The target is the FeoA domain protein from Chloracidobacterium.

Target sequence: MKRWLAALRPSSATSATPQTLADVPAGERVRVRRLLDMDGAETLRERGLCETSEVRVIADGDPLVCSVLGVRMTLNRHTAQGILVERLP

Starting minibinder sequence: SSEEEIEKLKEELKKYLGDDYDEKYEEAVENFKNGGIFKIAEPEDLSDEQLKEWKNIVGKLMKVLENQ

Predicted complex (target, then binder):
């Protein structure tokens, strides 16, 4: 039985610093840091997913359900991966 | 066909969209085509089971729309 360096796999259970909205667990709040250059970025901003917006994830996964200013939105994973986030204090 | 699947999924969504479902559906589809957001204008009080069903229906719809 071969044991290779699978033990080097980083702990995936730690979500202290999600990178994109797609990585945010359900129940958490984050702030939009930046929208990557993607089709529809301007529409996202018009719908409230703009820089500094506070977002709460209602259901994670694909699709992801989130809330911004009390408005619920459903995003596919590709779109959520284009939204860089930061933790709220 | 994809048109038939879209109509079936739209029909399944009606219970979540209420009386103005045609307008809400059209707005949601337009937002998705333009920005990848299927926006829920209303039912903010979905149960966990309803939210799971919502995700299933919307996820399927998104995939069909992407293939058009």
């Amino acid at each position: 039985m071969k044991r290779w360096l699978a033990a080097l796999r980083p702990s995936s259970a730690t979500s202290a610093t999600p990178q994109t909205l797609a990585d945010v667990p359900a129940g958490e709040r984050v702030r939009v840091r930046r929208l990557l250059d993607m089709d529809g970025a301007e529409t996202l901003r018009e719908r409230g997913l703009c820089e500094t917006s506070e977002v709460r994830v209602i259901a994670d996964g694909d699709p992801l359900v989130c809330s911004v200013l009390g408005v619920r939105m459903t995003l596919n994973r590709h779109t959520a991966q284009g939204i860089l986030v930061e933790r709220l204090p | 066909s994809s048109e038939e699947e879209i109509e079936k999924l739209k029909e399944e969504l009606k219970k979540y969209l209420g009386d103005d479902y045609d307008e809400k559906y059209e707005e949601a589809v337009e937002n998705f085509k333009n920005g990848g957001i299927f926006k829920i204008a209303e039912p903010e009080d979905l149960s966990d089971e309803q939210l799971k069903e919502w995700k299933n229906i919307v996820g399927k719809l998104m995939k069909v729309l992407e293939n058009q």

All structures and outcomes here are computed predictions, and none has been confirmed by experiment.

Round 1 makes the change M62R. The binder's Met62, in helix 3, rests against the target's Pro63, Thr74, Leu75 and Asn76. The prediction is that M62R greatly weakens binding, so the starting design remains the parent sequence. The variant cannot be placed reliably on the target. A likely reason is that this uncharged patch offers little to compensate for burying an arginine.

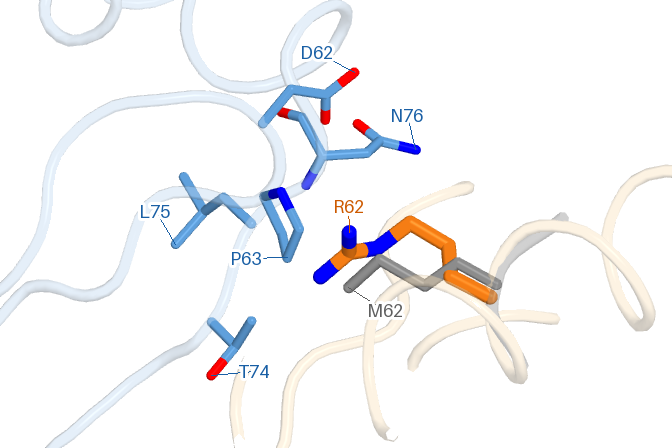
M62R laid onto the earlier design's pose near target Pro63, Thr74, Leu75 and Asn76, with the old side chain gray, the new one orange and target residues blue. In every panel, a dashed line is a polar contact in that particular model; the description keeps to bonds found in a majority of the models.

Round 2 tries F32L+F38I. The binder's Phe32, in helix 2, only grazes target Asn76, while its loop residue Phe38 shares a backbone hydrogen bond with target Thr74. The result is a far looser predicted binder than the parent sequence and is dropped. No dependable complex emerges. Isoleucine could make the same backbone bond, so one or both rings may help hold the binder in shape.

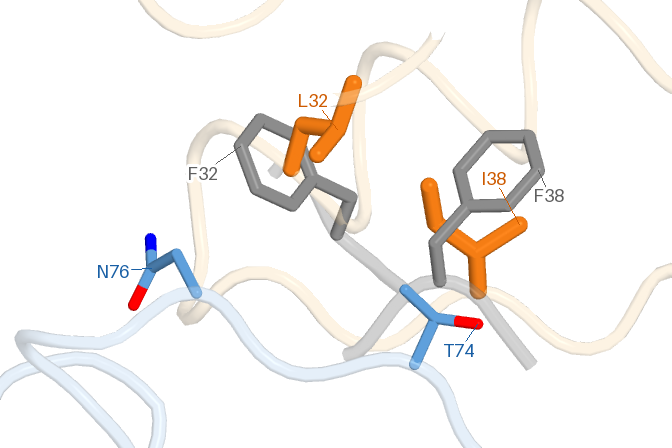
F32L+F38I, with target Thr74 and Asn76.

Round 3 tests E42I, at a binder loop position with no lasting target contact. Predicted binding with E42I holds about level, and the change is not kept. Ile42 now lies against target Arg72, but that contact apparently adds little.

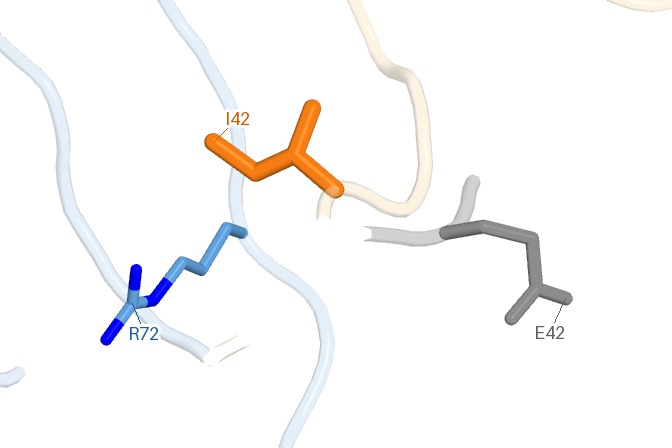
E42I, with target Arg72.

Round 4 introduces I37W+F38N. The binder's Ile37 nestles among the target's helical Leu44 and Arg47 and its strand residues Met73 and Leu75, while neighbouring Phe38 bonds to the backbone of target Thr74. The pair is expected to weaken binding severely and is discarded. Its position on the target is uncertain. Tryptophan may be too bulky for this largely hydrophobic patch, or the loss of Phe38 may be enough by itself.

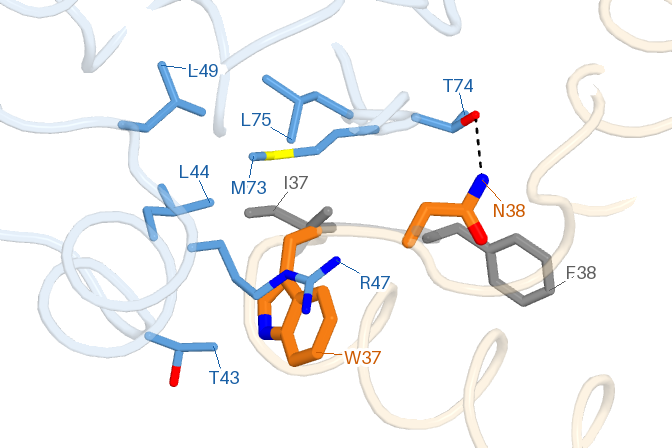
I37W+F38N, with target Leu44, Arg47, Met73, Thr74 and Leu75.

Round 5 makes F38S alone, replacing the binder residue whose backbone pairs with target Thr74. The variant is modelled as a much looser binder than the parent sequence, so Phe38 stays. There is no trustworthy placement to inspect, but this round isolates the position. Since serine has the same backbone groups, the phenylalanine side chain probably supports the loop that presents them.

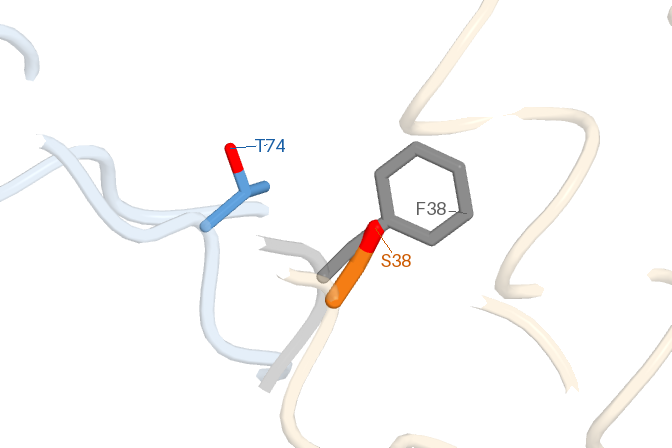
F38S, with target Thr74.

Round 6 tries M62L, returning to the methionine that covers target Pro63, Thr74, Leu75 and Asn76. Computed binding with M62L worsens, and Met62 is retained. The binder finds no well-defined position. Leucine is also hydrophobic, so the fit in this arrangement may depend on methionine's flexible, unbranched shape.

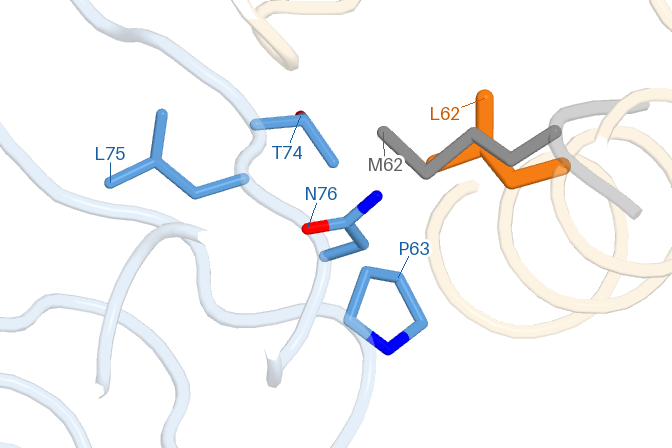
M62L, with target Pro63, Thr74, Leu75 and Asn76.

Round 7 changes binder helix 2 with N31S+F32A. Asn31 leans on and hydrogen bonds to target Arg47, and Phe32 brushes target Asn76. The prediction is a large loss of binding, and neither change is adopted. No reliable complex is obtained. Serine may be too short to reach the arginine, or alanine may leave a gap within the binder.

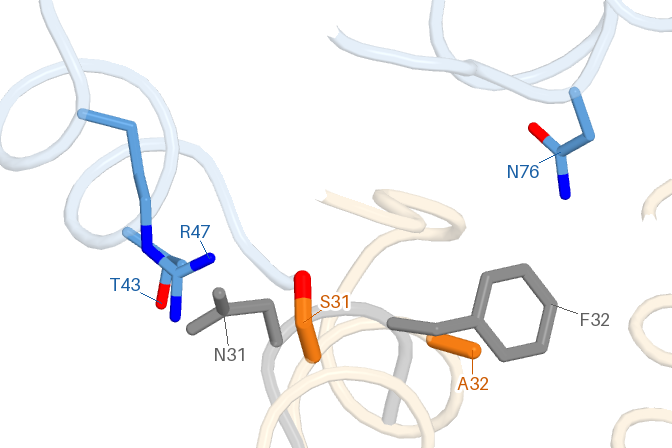
N31S+F32A, with target Thr43, Arg47 and Asn76.

Round 8 combines L51A+M62L+E66S along binder helix 3. Leu51 touches target Ala59, Met62 covers the patch around target Pro63, and Glu66 hydrogen bonds to target Asn76. This binder is predicted to be far looser than the parent sequence and is set aside. Its placement is unresolved. M62L is already unfavorable alone, and shortening the other side chains plausibly removes further support.

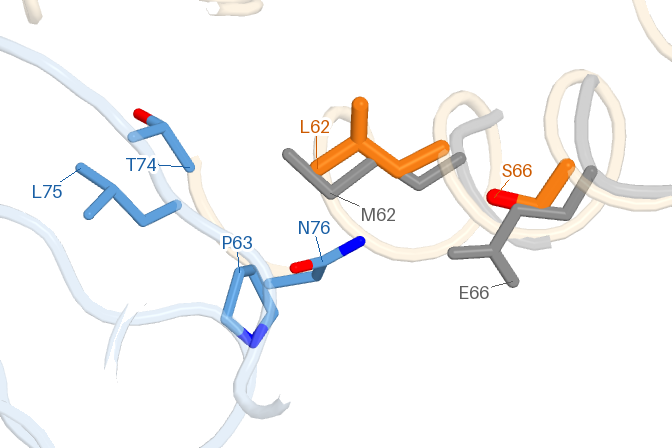
M62L+E66S from this variant, laid onto the earlier design's pose near target Pro63, Thr74, Leu75 and Asn76.

Round 9 tests K55L. The binder's Lys55, in helix 3, lies along target Ala59, Pro63 and Val65 and hydrogen bonds to the backbone of target Asp60 and Pro63. Modelled binding with K55L worsens sharply, so the lysine stays. The variant has no convincing position on the target. Lysine probably suits this site because its carbon chain packs while its amino group bonds to the target loop, which a leucine side chain cannot do.

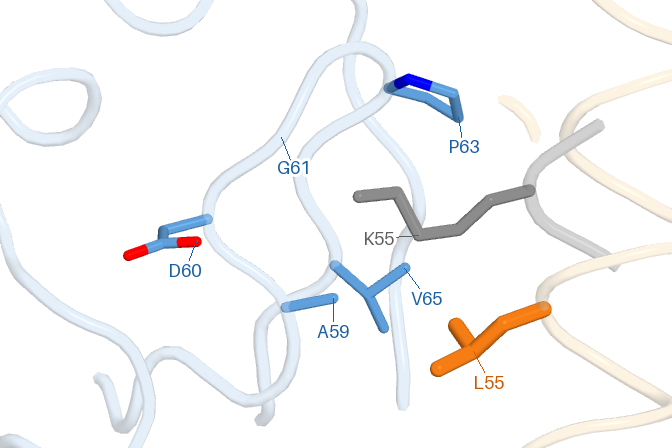
K55L, with target Ala59, Asp60, Pro63 and Val65.

Round 10 makes L51F, where the binder's leucine touches Ala59 on a target strand. L51F is predicted to strengthen binding, and the variant becomes the parent sequence. Phe51 keeps that contact and also reaches target Val65, so the larger ring likely covers more hydrophobic surface. Elsewhere, binder Phe32 settles against target Asn76, while the hydrogen bonds from binder Glu44 to target Arg72 and from binder Trp54 to target Thr74 disappear.

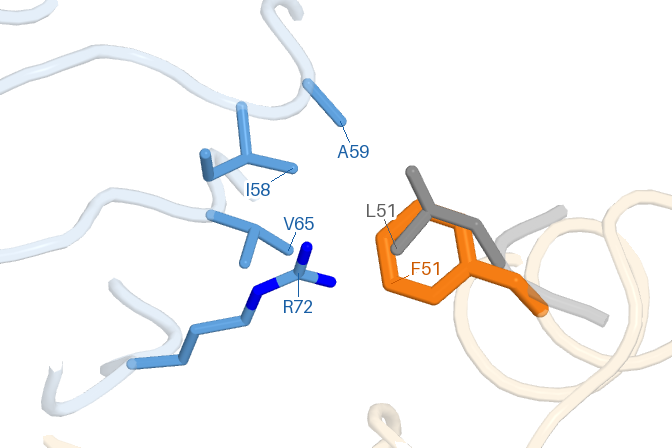
L51F, with target Ile58, Ala59, Val65 and Arg72.

Round 11 tries E12L+K39I. The binder's Glu12, in helix 1, has no consistent target contact, and its strand residue Lys39 sits near the like charge of target Arg47. The result is a tighter predicted binder than the parent sequence, and both changes are carried forward.

The binder shifts on the target. Ile39 now occupies the patch of target Leu44, Arg47, Met73 and Leu75, and binder Ile37 leaves Leu44 and Arg47. Binder Glu27 gains a salt bridge to target Arg47, and the backbones of binder Gly35 and Gly36 hydrogen bond to target His78 and Asn76, respectively. Trading charge repulsion for hydrophobic packing is a plausible explanation, although the contribution of E12L is not separated out.

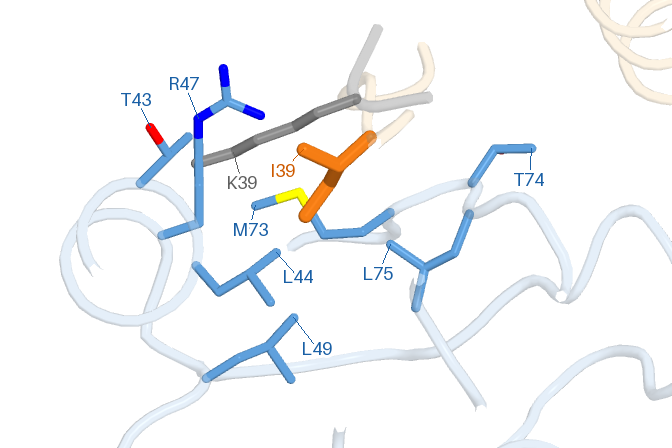
K39I, with the old binder laid onto the new pose near target Leu44, Arg47, Met73 and Leu75.

Round 12 tests F32M, at a binder residue that now only skims target Asn76. Predicted binding with F32M improves, and the change joins the parent sequence. Met32 touches that asparagine just as lightly, while binder Glu66 gains a hydrogen bond to it. The methionine's own contacts do not explain the gain, which may come from a small adjustment within the binder.

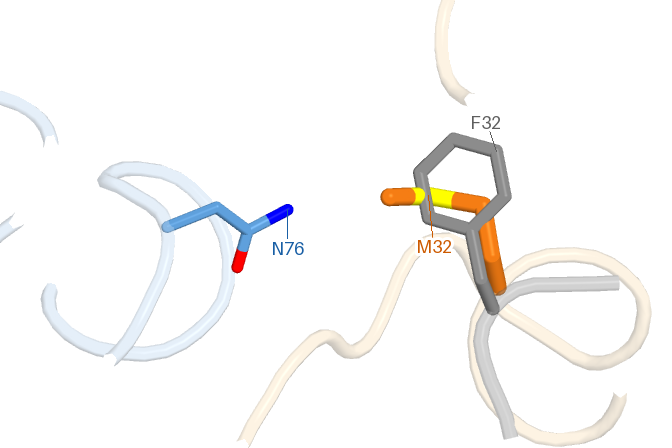
F32M, with target Asn76.

Round 13 restores two starting residues with I39K+F51L. In the parent sequence, Ile39 sits among target Leu44, Arg47, Met73 and Leu75, and Phe51 rests on target Val65. The pair is expected to weaken binding greatly and is not kept.

Lys39 still touches target Arg47 and Met73, but loses both leucines and brings back the like charge. Leu51 contacts target Ala59 and Val65. Some starting contacts return, including binder Ile37 on target Leu44, while the backbone bonds from binder Gly35 to target His78 and from binder Phe38 to target Asn76 are lost. The contacts suggest that lysine fits poorly, but neither change is tested alone here.

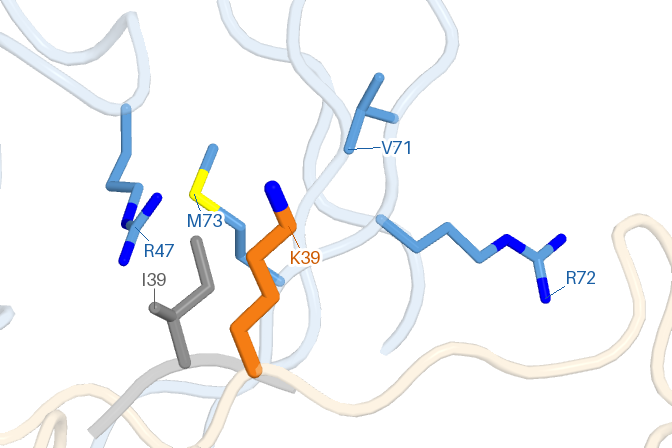
I39K, with the old binder laid onto the new pose near target Arg47, Val71, Arg72 and Met73.

Round 14 introduces E4K+A41P. The binder's Glu4, in helix 1, makes no stable target contact, and its strand residue Ala41 touches target Met73. The variant is computed to be a looser binder than the parent sequence and is dropped. Lys4 stays out of the interface, and Pro41 touches target Arg47 as well as Met73. Those contacts do not account for the loss. Proline may strain the strand, though the charge reversal could also contribute.

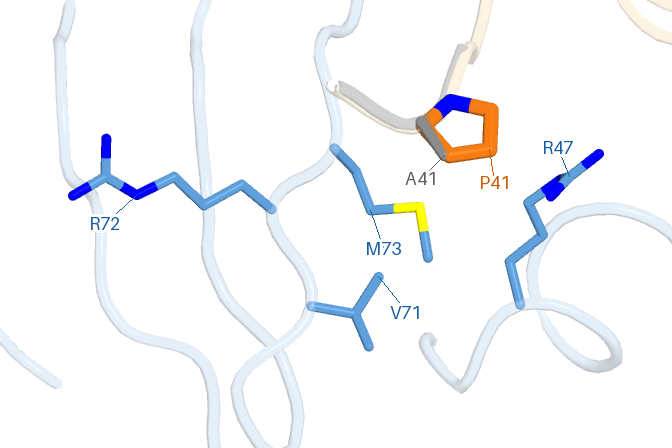
A41P, with target Arg47, Val71, Arg72 and Met73.

Round 15 combines I40M+E42I+V64I. In the shifted arrangement, binder Ile40 pairs backbone to backbone with target Thr74. Binder Glu42 does the same with target Arg72, also lying against it and forming a salt bridge, while binder Val64 has no regular target contact. Modelled binding with these changes holds roughly steady, and the parent sequence stands.

The backbone pairing survives. Ile42 gives up the salt bridge but contacts target Val65, Arg72 and Met73, and binder Phe51 also reaches Arg72. The added packing may simply offset the lost charge pair.

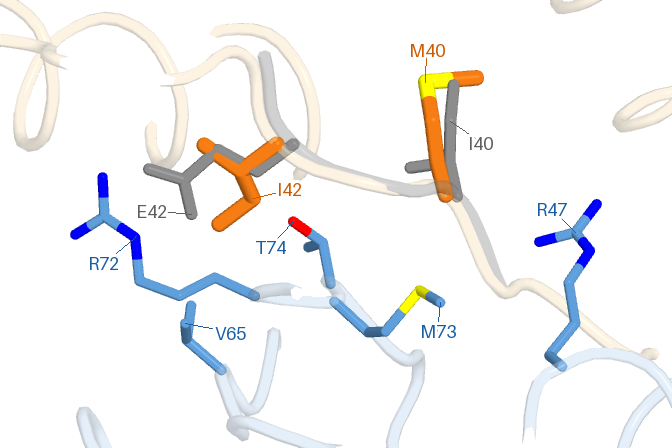
I40M+E42I, with target Val65, Arg72, Met73 and Thr74.

Round 16 tries N34S+F51K+K63E. On the binder, Asn34 grazes target Asp39, Phe51 rests on target Val65, and Lys63 forms a salt bridge with target Asp62. The prediction is that binding stays about the same, and the changes are not adopted.

Ser34 remains at the fringe, Glu63 has no persistent partner, and Lys51 lies against target Arg72 despite their like charges. Binder Lys55 gains contact with target Pro63. These contacts do not readily explain the even result, which suggests that neither the ring at binder position 51 nor the salt bridge at 63 is essential in this arrangement.

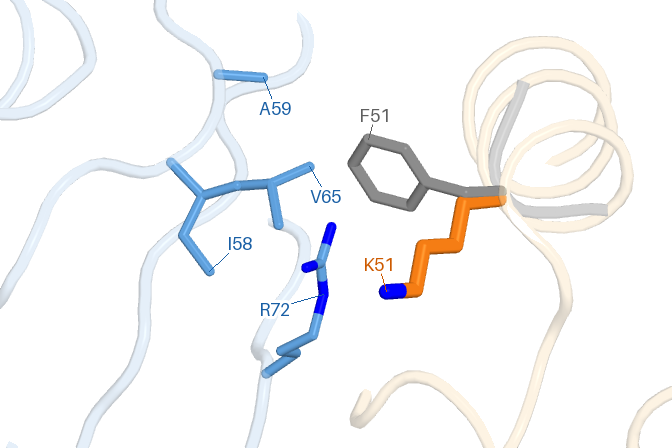
F51K, with target Ile58, Ala59, Val65 and Arg72.

Round 17 tests I40M+E42I+M62S. Binder Ile40 and Glu42 pair with the backbone of target Thr74 and Arg72, Glu42 adds its salt bridge, and binder Met62 lies on target Pro63 and Asn76. The resulting binder is predicted to be tighter than the parent sequence and replaces it.

The backbone bonds persist, Ile42 contacts target Val65 and Arg72, binder Phe51 also reaches Arg72, and Ser62 scarcely meets target Asn76. The difference from round 15 is the presence of M62S and the absence of V64I, so serine cannot take sole credit, and its contacts offer no explanation. Arginine and leucine at binder position 62 were tried before the shift, and the site may depend less on methionine afterward.

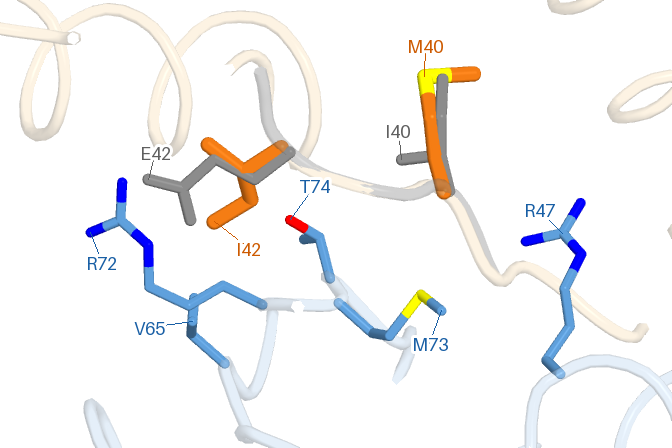
I40M+E42I, with target Arg47, Val65, Arg72, Met73 and Thr74.

Round 18 makes M32L+I37S+F38Y. Binder Met32 brushes target Asn76, and binder Ile37 lies against target Met38, Gly40 and Thr79. Binder Phe38 rests on target Asn76 and bonds through its backbone to Asn76 and Thr79. Predicted binding with these changes worsens greatly, and they are discarded. The complex cannot be modelled with confidence. Serine probably gives up the loop's hydrophobic packing, but the leucine or the added tyrosine hydroxyl could also be responsible.

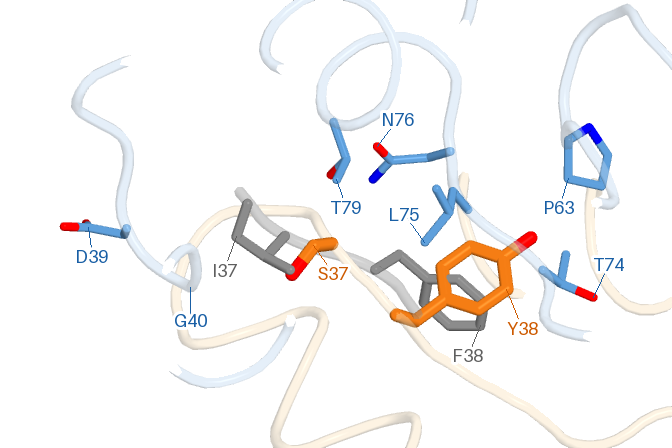
I37S+F38Y, with target Asp39, Gly40, Asn76 and Thr79.

The best design overall comes from round 17. It carries F32M+K39I+I40M+E42I+L51F+M62S, along with E12L outside the interface, and is predicted to bind far better than the starting design, with a confidently modelled interface.

Final sequence: SSEEEIEKLKELLKKYLGDDYDEKYEEAVENMKNGGIFIMAIPEDLSDEQFKEWKNIVGKLSKVLENQ

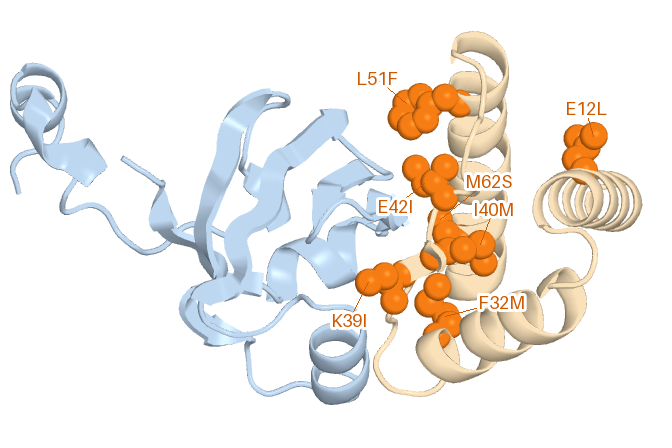
The whole final complex, with the target pale blue, the binder pale orange and side chains that differ from the start as orange spheres.

The predictions favor a binder whose backbone runs alongside the target's strand, with binder positions 38, 40 and 42 hydrogen bonding to target Asn76, Thr74 and Arg72, respectively. Within that segment, they favor a hydrophobic side chain such as isoleucine at 39, facing target Leu44, Arg47, Met73 and Leu75, with binder Glu27 complementing the arginine's charge. In the preceding binder loop, Phe38 has the clearest support, while Ile37 supplies packing and Gly35 and Gly36 add backbone bonds. Binder position 40 accepts isoleucine or methionine, and 42 accepts glutamate or isoleucine. Methionine is preferred to phenylalanine at 32, for reasons that remain unclear.

On binder helix 3, the predictions favor keeping Lys55 over target Ala59 and Val65. Phenylalanine is preferred to leucine at 51, although lysine is tolerated there alongside other changes. Binder Trp54 and Val58 meet target Thr74, and binder Glu66 bonds to target Asn76, but none is tested alone. Binder position 62 appears to depend on context, preferring methionine to arginine or leucine at the start and accepting serine in the final design.

The predictions argue against replacing binder Phe38 with a small polar residue or Lys55 with leucine. Less directly, because these come with other changes, they also argue against lysine at binder position 39 beside target Arg47, proline at 41, and tryptophan or serine at 37.